# Shaping a minibinder for a GGDEF domain protein

The target is a GGDEF domain-containing protein from Arcobacteraceae, and the sequence used here may be a single domain of it.

Target sequence: MFNGDYAVVFYDIDHFKNINDKYGHNCGDAVLKSFAGILKNLTRKEDVIARYGGEEFIALINYQDEIEVERYVKRVKKALSNSNFIYKEANIKLKFSAGVTYRNKYNSFQEAKKRADELLYEAKHKGRDRIILDNGTEI

Starting binder, 68 residues: MTEAEFNALPPRQQDFLAHIAEAYPEGQDLILIVMPPDPSAPMQVYEGEDARRAARLIRRIARRRRAR

The two are predicted to dock like this:
């Protein structure tokens, strides 16, 4: 009955500007495609992922049990930590920050999205390389 | 993306995509990765000009629905 059985996830690639500055924009584009590929490989039926800005991604992640969302973002973090992104001669380790809200805690998608963005901002300012959920969990 | 493809998506996907398309300020950096409801159907990826066209289509549909 409720449209609140999905999570909103905002991702931001840590230090993406540094990658562009050091290796050029073609490398940055390859990094974005690689990150999108990891997200794509881990998405499930009826999920949606959008690249929303330069290095920001937003996702709609469906779930039946809220723990599924925590498991999903942990898998993304693990998949990225196990990856080496090679561009020409560069070997780049990628990290990300993320904010996660469970849609059903909010009166609207806009409120859930705004809160996820605030949590992403907090993750970045706590030192990056972390995921903050609206239930107090930090990964 | 065609209008028929968009209309075939589950309502929550349609609403999410409409929100993203309407908030999308320039259309130049948008990438859409959509998992269709049919598990045998391939993942749909829109980037570059394809993403811009999809966003314009989605915005047009959303405006039409509001205007009735």
């Amino acid at each position: 009955m409720f449209n609140g059985d999905y999570a909103v996830v905002f991702y931001d690639i840590d230090h993406f500007k540094n990658i562009n500055d050091k290796y050029g924009h073609n490398c940055g584009d390859a990094v974005l495609k690689s990150f999108a590929g990891i997200l794509k490989n881990l998405t499930r039926k009826e999920d949606v992922i959008a690249r929303y800005g330069g290095e920001e991604f937003i996702a709609l992640i469906n779930y039946q049990d809220e723990i599924e969302v925590e498991r999903y973002v942990k898998r993304v973090k693990k998949a990225l930590s196990n990856s080496n992104f090679i561009y020409k001669e560069a070997n780049i380790k990628l990290k990300f920050s993320a904010g996660v809200t469970y849609r059903n805690k909010y009166n609207s998608f806009q409120e859930a999205k705004k809160r996820a963005d605030e949590l992403l901002y907090e993750a970045k300012h706590k030192g990056r390389d972390r995921i903050i959920l609206d239930n107090g969990t930090e990964i | 993306m065609t209008e028929a493809e968009f209309n075939a998506l589950p309502p929550r996907q349609q609403d999410f995509l409409a929100h993203i398309a309407e908030a999308y300020p320039e259309g130049q950096d948008l990438i859409l990765i959509v998992m269709p409801p049919d598990p045998s159907a391939p993942m749909q990826v829109y980037e570059g000009e394809d993403a811009r066209r999809a966003a314009r289509l989605i915005r047009r549909i959303a405006r039409r629905r509001r205007a009735r």

The site centers on a target strand running from E46 to Y52. The binder's first strand pairs with it through backbone hydrogen bonds, close to target K40 and R51. The binder's second helix covers a hydrophobic patch formed by target V48, I58, A59, L60 and F109.

All structures and binding outcomes here are computed, not measured. Each variant is made from the best design so far, the incumbent, and compared with it. Target residues are always marked as such; all others belong to the binder.

## 1. R12K/Y24E

What does R12K/Y24E do in the second helix and the following loop? It is predicted to be deleterious. In the starting design, R12 hydrogen-bonds to target N62 and Y24 grazes target Y52. The variant cannot be placed reliably, so its contacts offer no explanation.

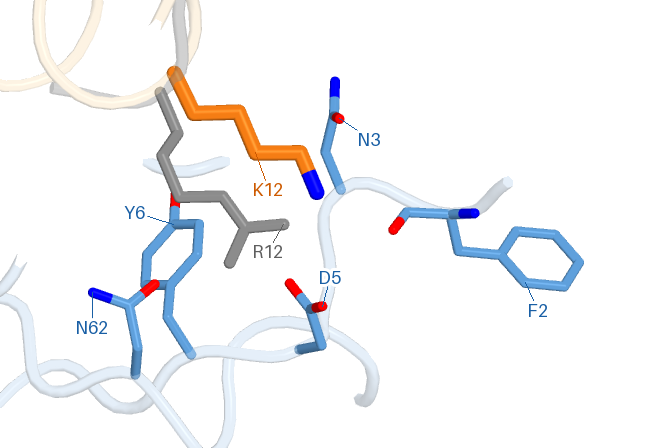
R12K laid onto the earlier pose, with the old side chain gray, the new one orange and target residues, including Y6 and N62, blue. These views use one predicted model apiece and draw its polar contacts as dashes; the text goes by what most predictions agree on, which may be fewer bonds.

## 2. H19W/L30G

How does H19W/L30G fare, enlarging a helix side chain and removing one from the first strand? The calculation disfavors it. H19 originally rests against target F109 and Q110, while L30 brushes target R51. A crowded helix or a loosened strand is conceivable, but no dependable pose emerges to show either.

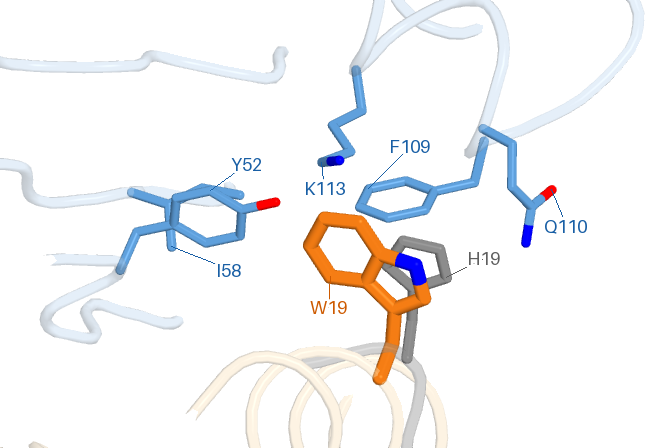
H19W beside target F109, Q110 and K113.

## 3. F16W/M35L/P37R

What follows from changing helix, strand and loop together with F16W/M35L/P37R? Predicted affinity decreases, and the starting design remains the incumbent. F16 covers the hydrophobic patch, M35 lies along target T43 to E46, and P37 meets target E46. The variant's binding geometry is uncertain, leaving the cause open.

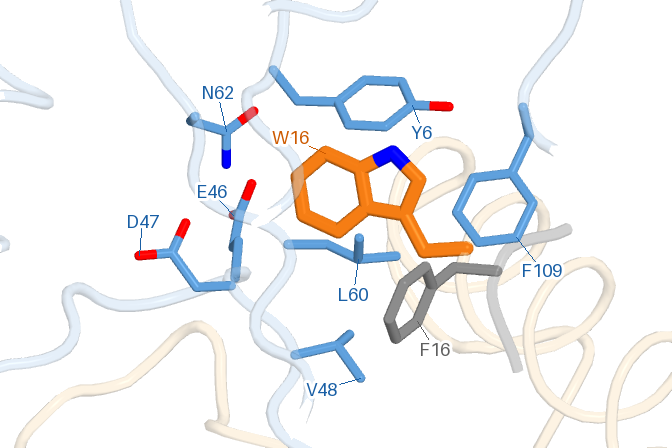
F16W among target Y6, V48, L60 and F109.

## 4. I31E/I33N

What happens when I31E/I33N makes two strand residues polar? The pair is predicted to be beneficial and is carried forward. Both positions keep their backbone pairing. E31 replaces packing against target R51 with salt bridges to target K40 and R51, while N33 adds hydrogen bonds to target K40 and the backbone of target I49. Complementing this positive surface plausibly helps, though neither mutation is tested alone.

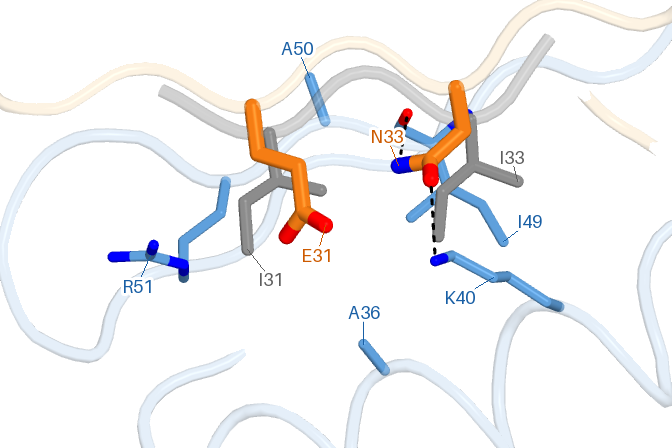
I31E and I33N with target K40, I49 and R51.

## 5. H19Y/M43E

How does H19Y/M43E compare, with a larger ring on the helix and an acid in a loop? It is inferior by the score. Y19 still contacts target L60 and F109 but loses histidine's hydrogen bond to target Y6. E43 forms a salt bridge with target K40 as E31 loses its own, suggesting that the two acids compete for one lysine.

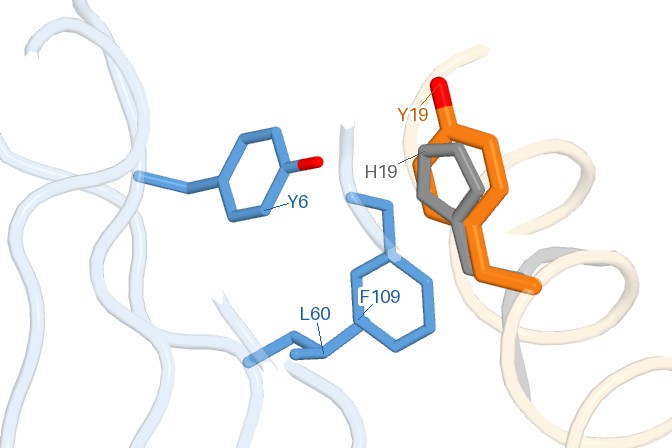
H19Y near target Y6, L60 and F109.

## 6. P10D/F16Y

What comes of P10D/F16Y, which adds a loop charge and a helix hydroxyl? Predicted affinity falls. D10 hardly reaches target E46, where proline had packed. Y16 stays against target Y6, V48 and L60 and hydrogen-bonds to target N62. That bond may not repay the cost of placing a hydroxyl by a hydrophobic patch, or one acid near another.

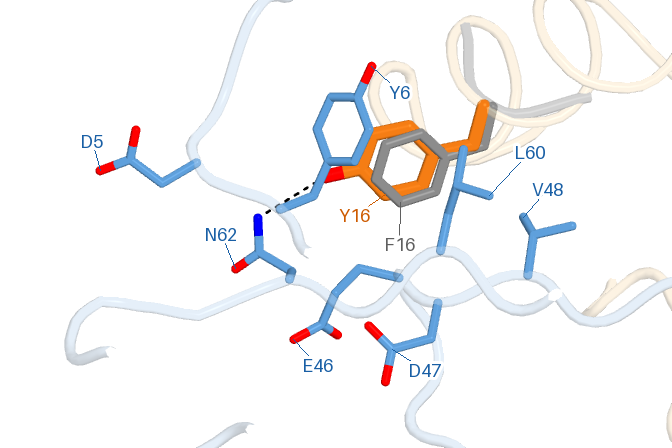
F16Y with target Y6, V48, L60 and N62.

## 7. P10L/M35N/M43Q

Where does P10L/M35N/M43Q lead, replacing a proline with leucine and two methionines with amides? Predicted affinity increases greatly, making this the incumbent.

In the previous incumbent, M35 touches only target K45. From the same strand position, N35 hydrogen-bonds to target T43, lies along target R44 to E46, and pairs with the backbone of target E46 and D47. In the loops, Q43 adds hydrogen bonds to target T43 and the backbone of target K40, and L10 keeps the contact with target E46. Amides can both donate and accept hydrogen bonds, which probably suits this polar stretch, but the gain belongs to the three mutations together.

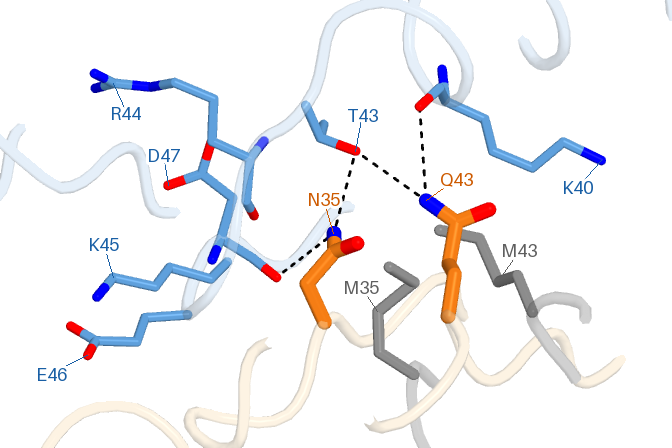
M35N and M43Q beside target K40 and T43 through D47.

## 8. R12Y/Y24N

What if R12Y/Y24N adds a tyrosine to the helix and removes one from the loop? The variant is disfavored by the calculation. Y12 reaches target F2 and Y6 and bonds to the backbone of target E46. However, it gives up arginine's salt bridge to target E46 and hydrogen bond to target N62, a likely cost. N24 settles against target Y52, which Y24 only skims.

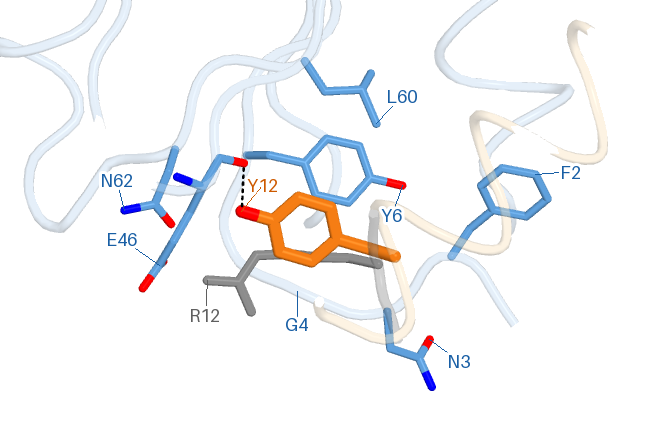
R12Y among target F2, Y6, E46 and N62.

## 9. R12Y/Y24N/D29G

And if a loop glycine joins that pair, giving R12Y/Y24N/D29G? The result is predicted to be strongly deleterious. Y12 again lacks the salt bridge, N24 has no lasting contact, and G29 loses the backbone hydrogen bond between D29 and target G53. Comparison with variant 8 suggests that glycine adds a cost in this background, perhaps by releasing that loop anchor.

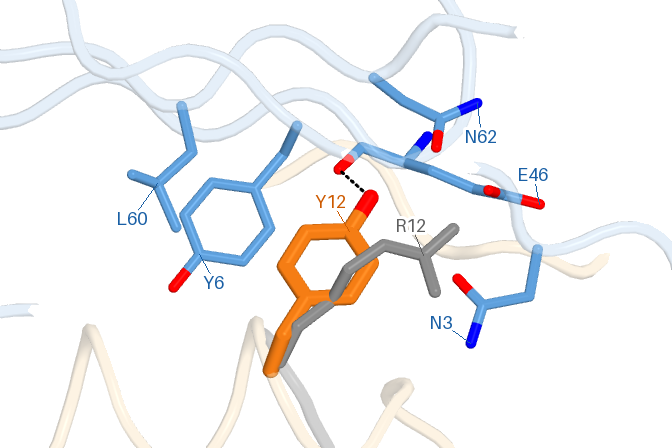
R12Y with target Y6, E46, L60 and N62.

## 10. R12F/L30M

How do the nonpolar replacements in R12F/L30M perform? They are far inferior by the score. F12 touches target F2, Y6, E46 and L60 but cannot reproduce arginine's polar bonds. On the strand, M30 loses leucine's contact with target Y52. The new aromatic packing apparently fails to offset these losses.

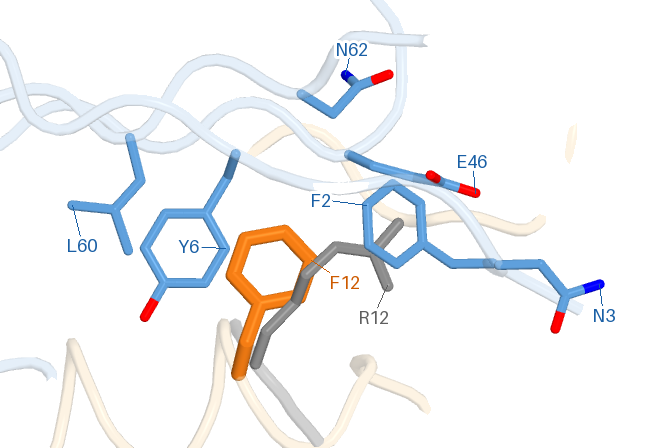
R12F near target F2, Y6, E46 and L60.

## 11. Q28E/N33I

What does Q28E/N33I do, charging the loop and restoring a strand isoleucine? The calculation favors it, and it becomes the incumbent. E28 meets target G53, whereas Q28 had no stable partner. I33 keeps the backbone pairing and the contact with target K40, and adds packing against target I49. This hints that variant 4 owed its gain to E31 more than N33, although Q28E clouds the comparison.

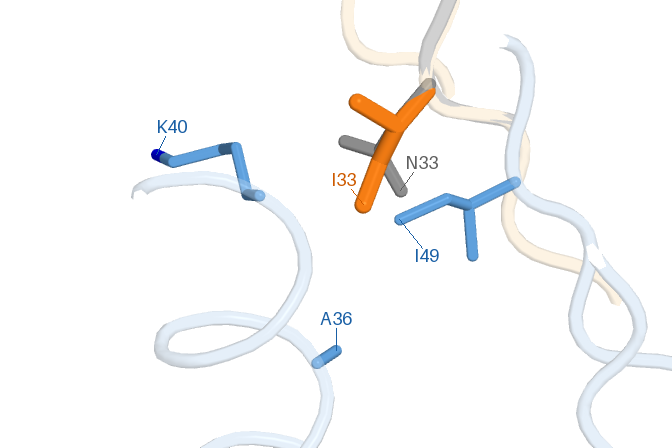
N33I beside target A36, K40 and I49.

## 12. L32Y/Q43W

What is the effect of two large aromatics, L32Y/Q43W? Predicted affinity decreases sharply. Y32 sits against target A50, as leucine does. W43 still touches target K40 but loses glutamine's hydrogen bonds to that residue's backbone and to target T43. The missing bonds, the extra bulk on the strand, or both could be responsible.

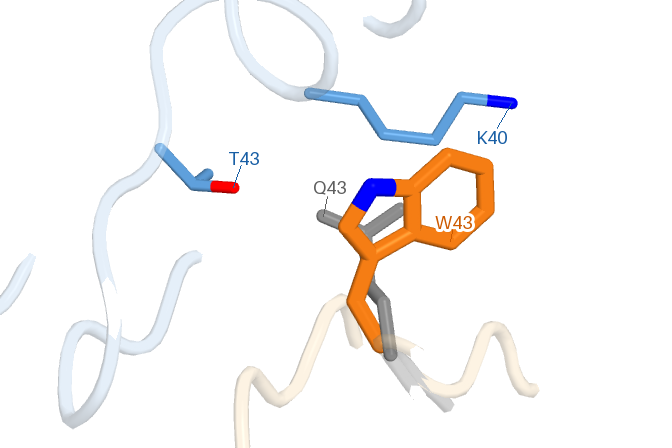
Q43W with target K40 and T43.

## 13. E26D/D29G

How does the design respond when E26D/D29G trims two loop side chains? The change is predicted to be neutral, so the incumbent stays. Position 26 makes no persistent contact either way. The incumbent's D29 now lies near target D29, a like charge. Glycine removes that pairing and makes a backbone hydrogen bond to target R51, but E28 leaves target G53, so the effects may cancel.

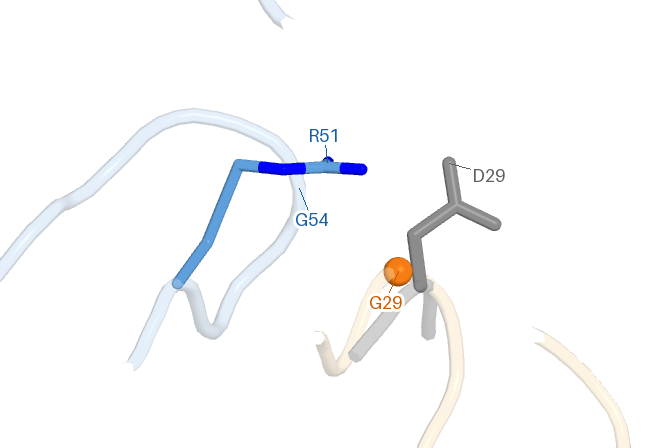
D29G near target R51 and G54.

## 14. Y24N/D29G

What about the same glycine with another partner, in Y24N/D29G? Predicted affinity is essentially unchanged, and neither mutation is kept. N24, like tyrosine, only brushes target Y52, and G29 again bonds to target R51. Unlike in variant 9, R12 is present and D29 has no backbone bond to target G53 to lose, which may explain the tolerance.

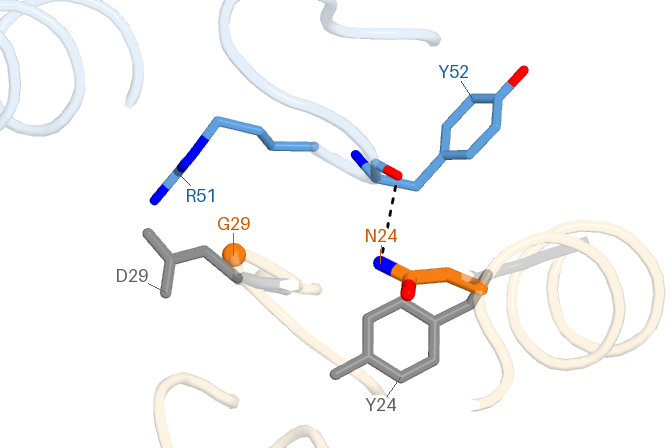
D29G and Y24N with target R51 and Y52.

## 15. A4E/Y24N

What happens when A4E/Y24N reaches into the first helix as well as the loop? The calculation rates it about level with the incumbent, which stays. Position 4 does not engage the target before or after, and N24 loses only a glancing touch on target Y52. Both positions appear peripheral.

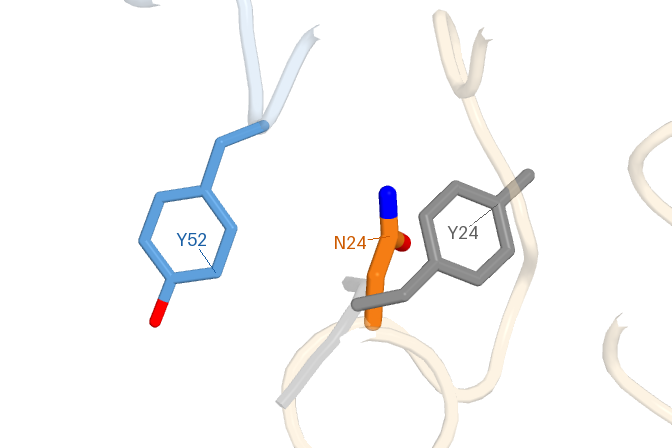
Y24N beside target Y52.

## 16. I20V/P37L

How does I20V/P37L fare, keeping a helix position and a loop position nonpolar? It is strongly disfavored by the calculation. I20 spans target A50 and Y52, but the shorter valine reaches only the alanine. L37 contacts target E46 as proline does. Reduced helix packing or the loss of proline's rigidity could account for the drop.

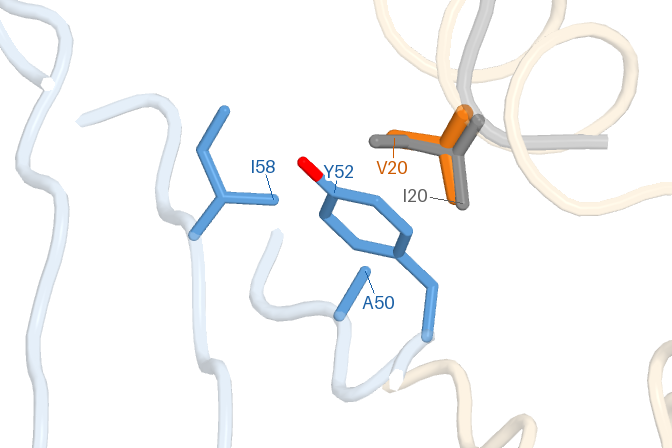
I20V among target A50, Y52 and I58.

## 17. L32N/P39S

What do the polar replacements L32N/P39S bring to the first strand and the next loop? They bring a large decrease in predicted affinity. L32 rests on target A50, whereas N32 scarcely touches target I49 and A50. Position 39 only grazes target K45 in either form. Lost hydrophobic packing is a plausible cause, though serine may also loosen the loop.

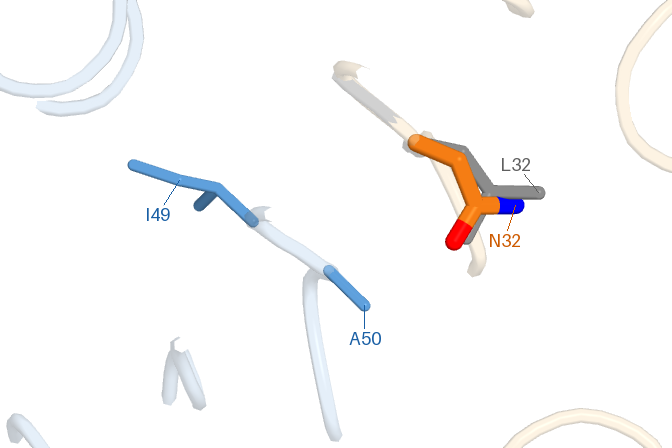
L32N next to target I49 and A50.

## 18. F16N/V45I

What results from F16N/V45I, in the second helix and second strand? It is predicted to be highly deleterious. N16 hydrogen-bonds to target N62 but loses the ring's contacts with target I58, A59 and F109, and R12 loses its own bond to target N62. I45 packs more closely than valine against target K40. Uncovering the hydrophobic patch probably outweighs these additions.

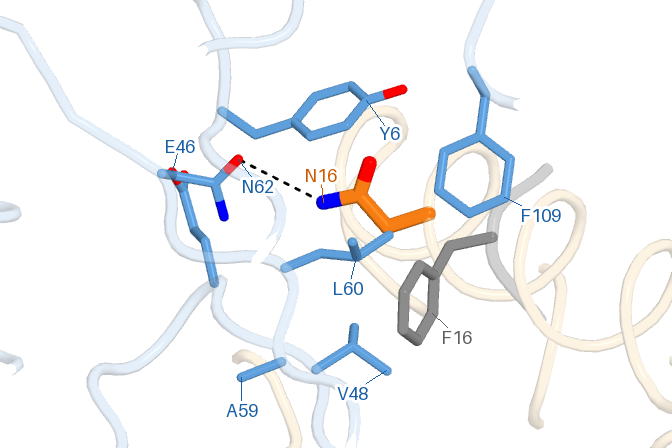
F16N with target V48, A59, L60, N62 and F109.

## 19. F16I/D38E

How does F16I/D38E compare, with an aliphatic group on the helix and a longer acid in the loop? It is inferior by the score. I16 retains target V48, L60 and F109 but misses target I58 and A59, suggesting less complete coverage than the ring provides. E38 also loses the backbone hydrogen bond from D38 to target K45, so either mutation may contribute.

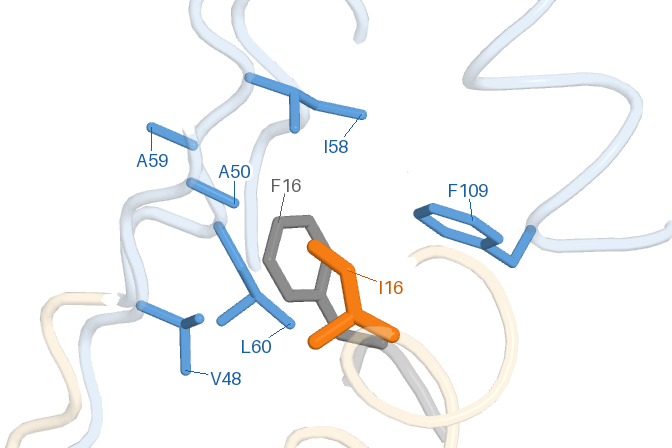
F16I among target V48, I58, A59, L60 and F109.

## The resulting design

The best design overall is variant 11, which is far superior to the start by the score and has a confidently predicted interface. It carries P10L/Q28E/I31E/M35N/M43Q, with position 33 back at isoleucine.

Final sequence: MTEAEFNALLPRQQDFLAHIAEAYPEGEDLELIVNPPDPSAPQQVYEGEDARRAARLIRRIARRRRAR

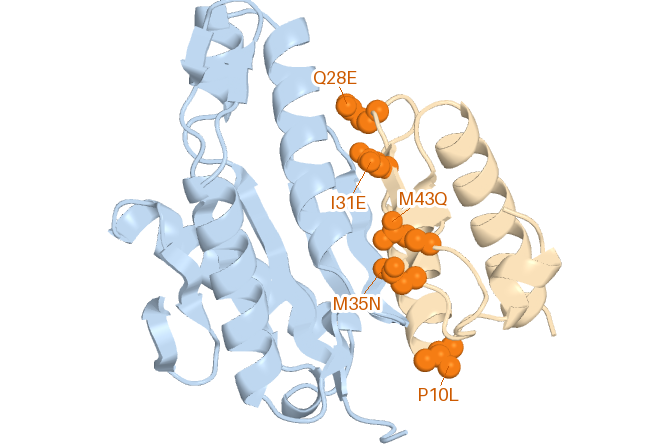
The final complex, with the target pale blue, the binder pale orange and side chains that differ from the start as orange spheres.

## What this target wants from a binder

Because the mutations come in groups, preferences at single positions are inferences. The predictions favor a strand that pairs with the target's backbone and matches the chemistry along it: an acid at 31 for target R51, aliphatic L32 and I33 for target A50 and I49, and amides at 35 and nearby 43 for target T43 and the surrounding backbone.

On the second helix, they favor phenylalanine at 16 across the hydrophobic patch, isoleucine at 20 reaching target A50 and Y52, and arginine at 12 linking target E46 and N62. Positions 4, 24, 26 and 29 appear more tolerant in the final background.

The calculations disfavor variants that put aromatics at 12, shrink or add polarity to the side chains at 16, 20 or 32, or replace the amide at 43 with a bulky ring. A new salt bridge or hydrogen bond is no guarantee of higher predicted affinity, especially when it takes a target partner from another binder residue.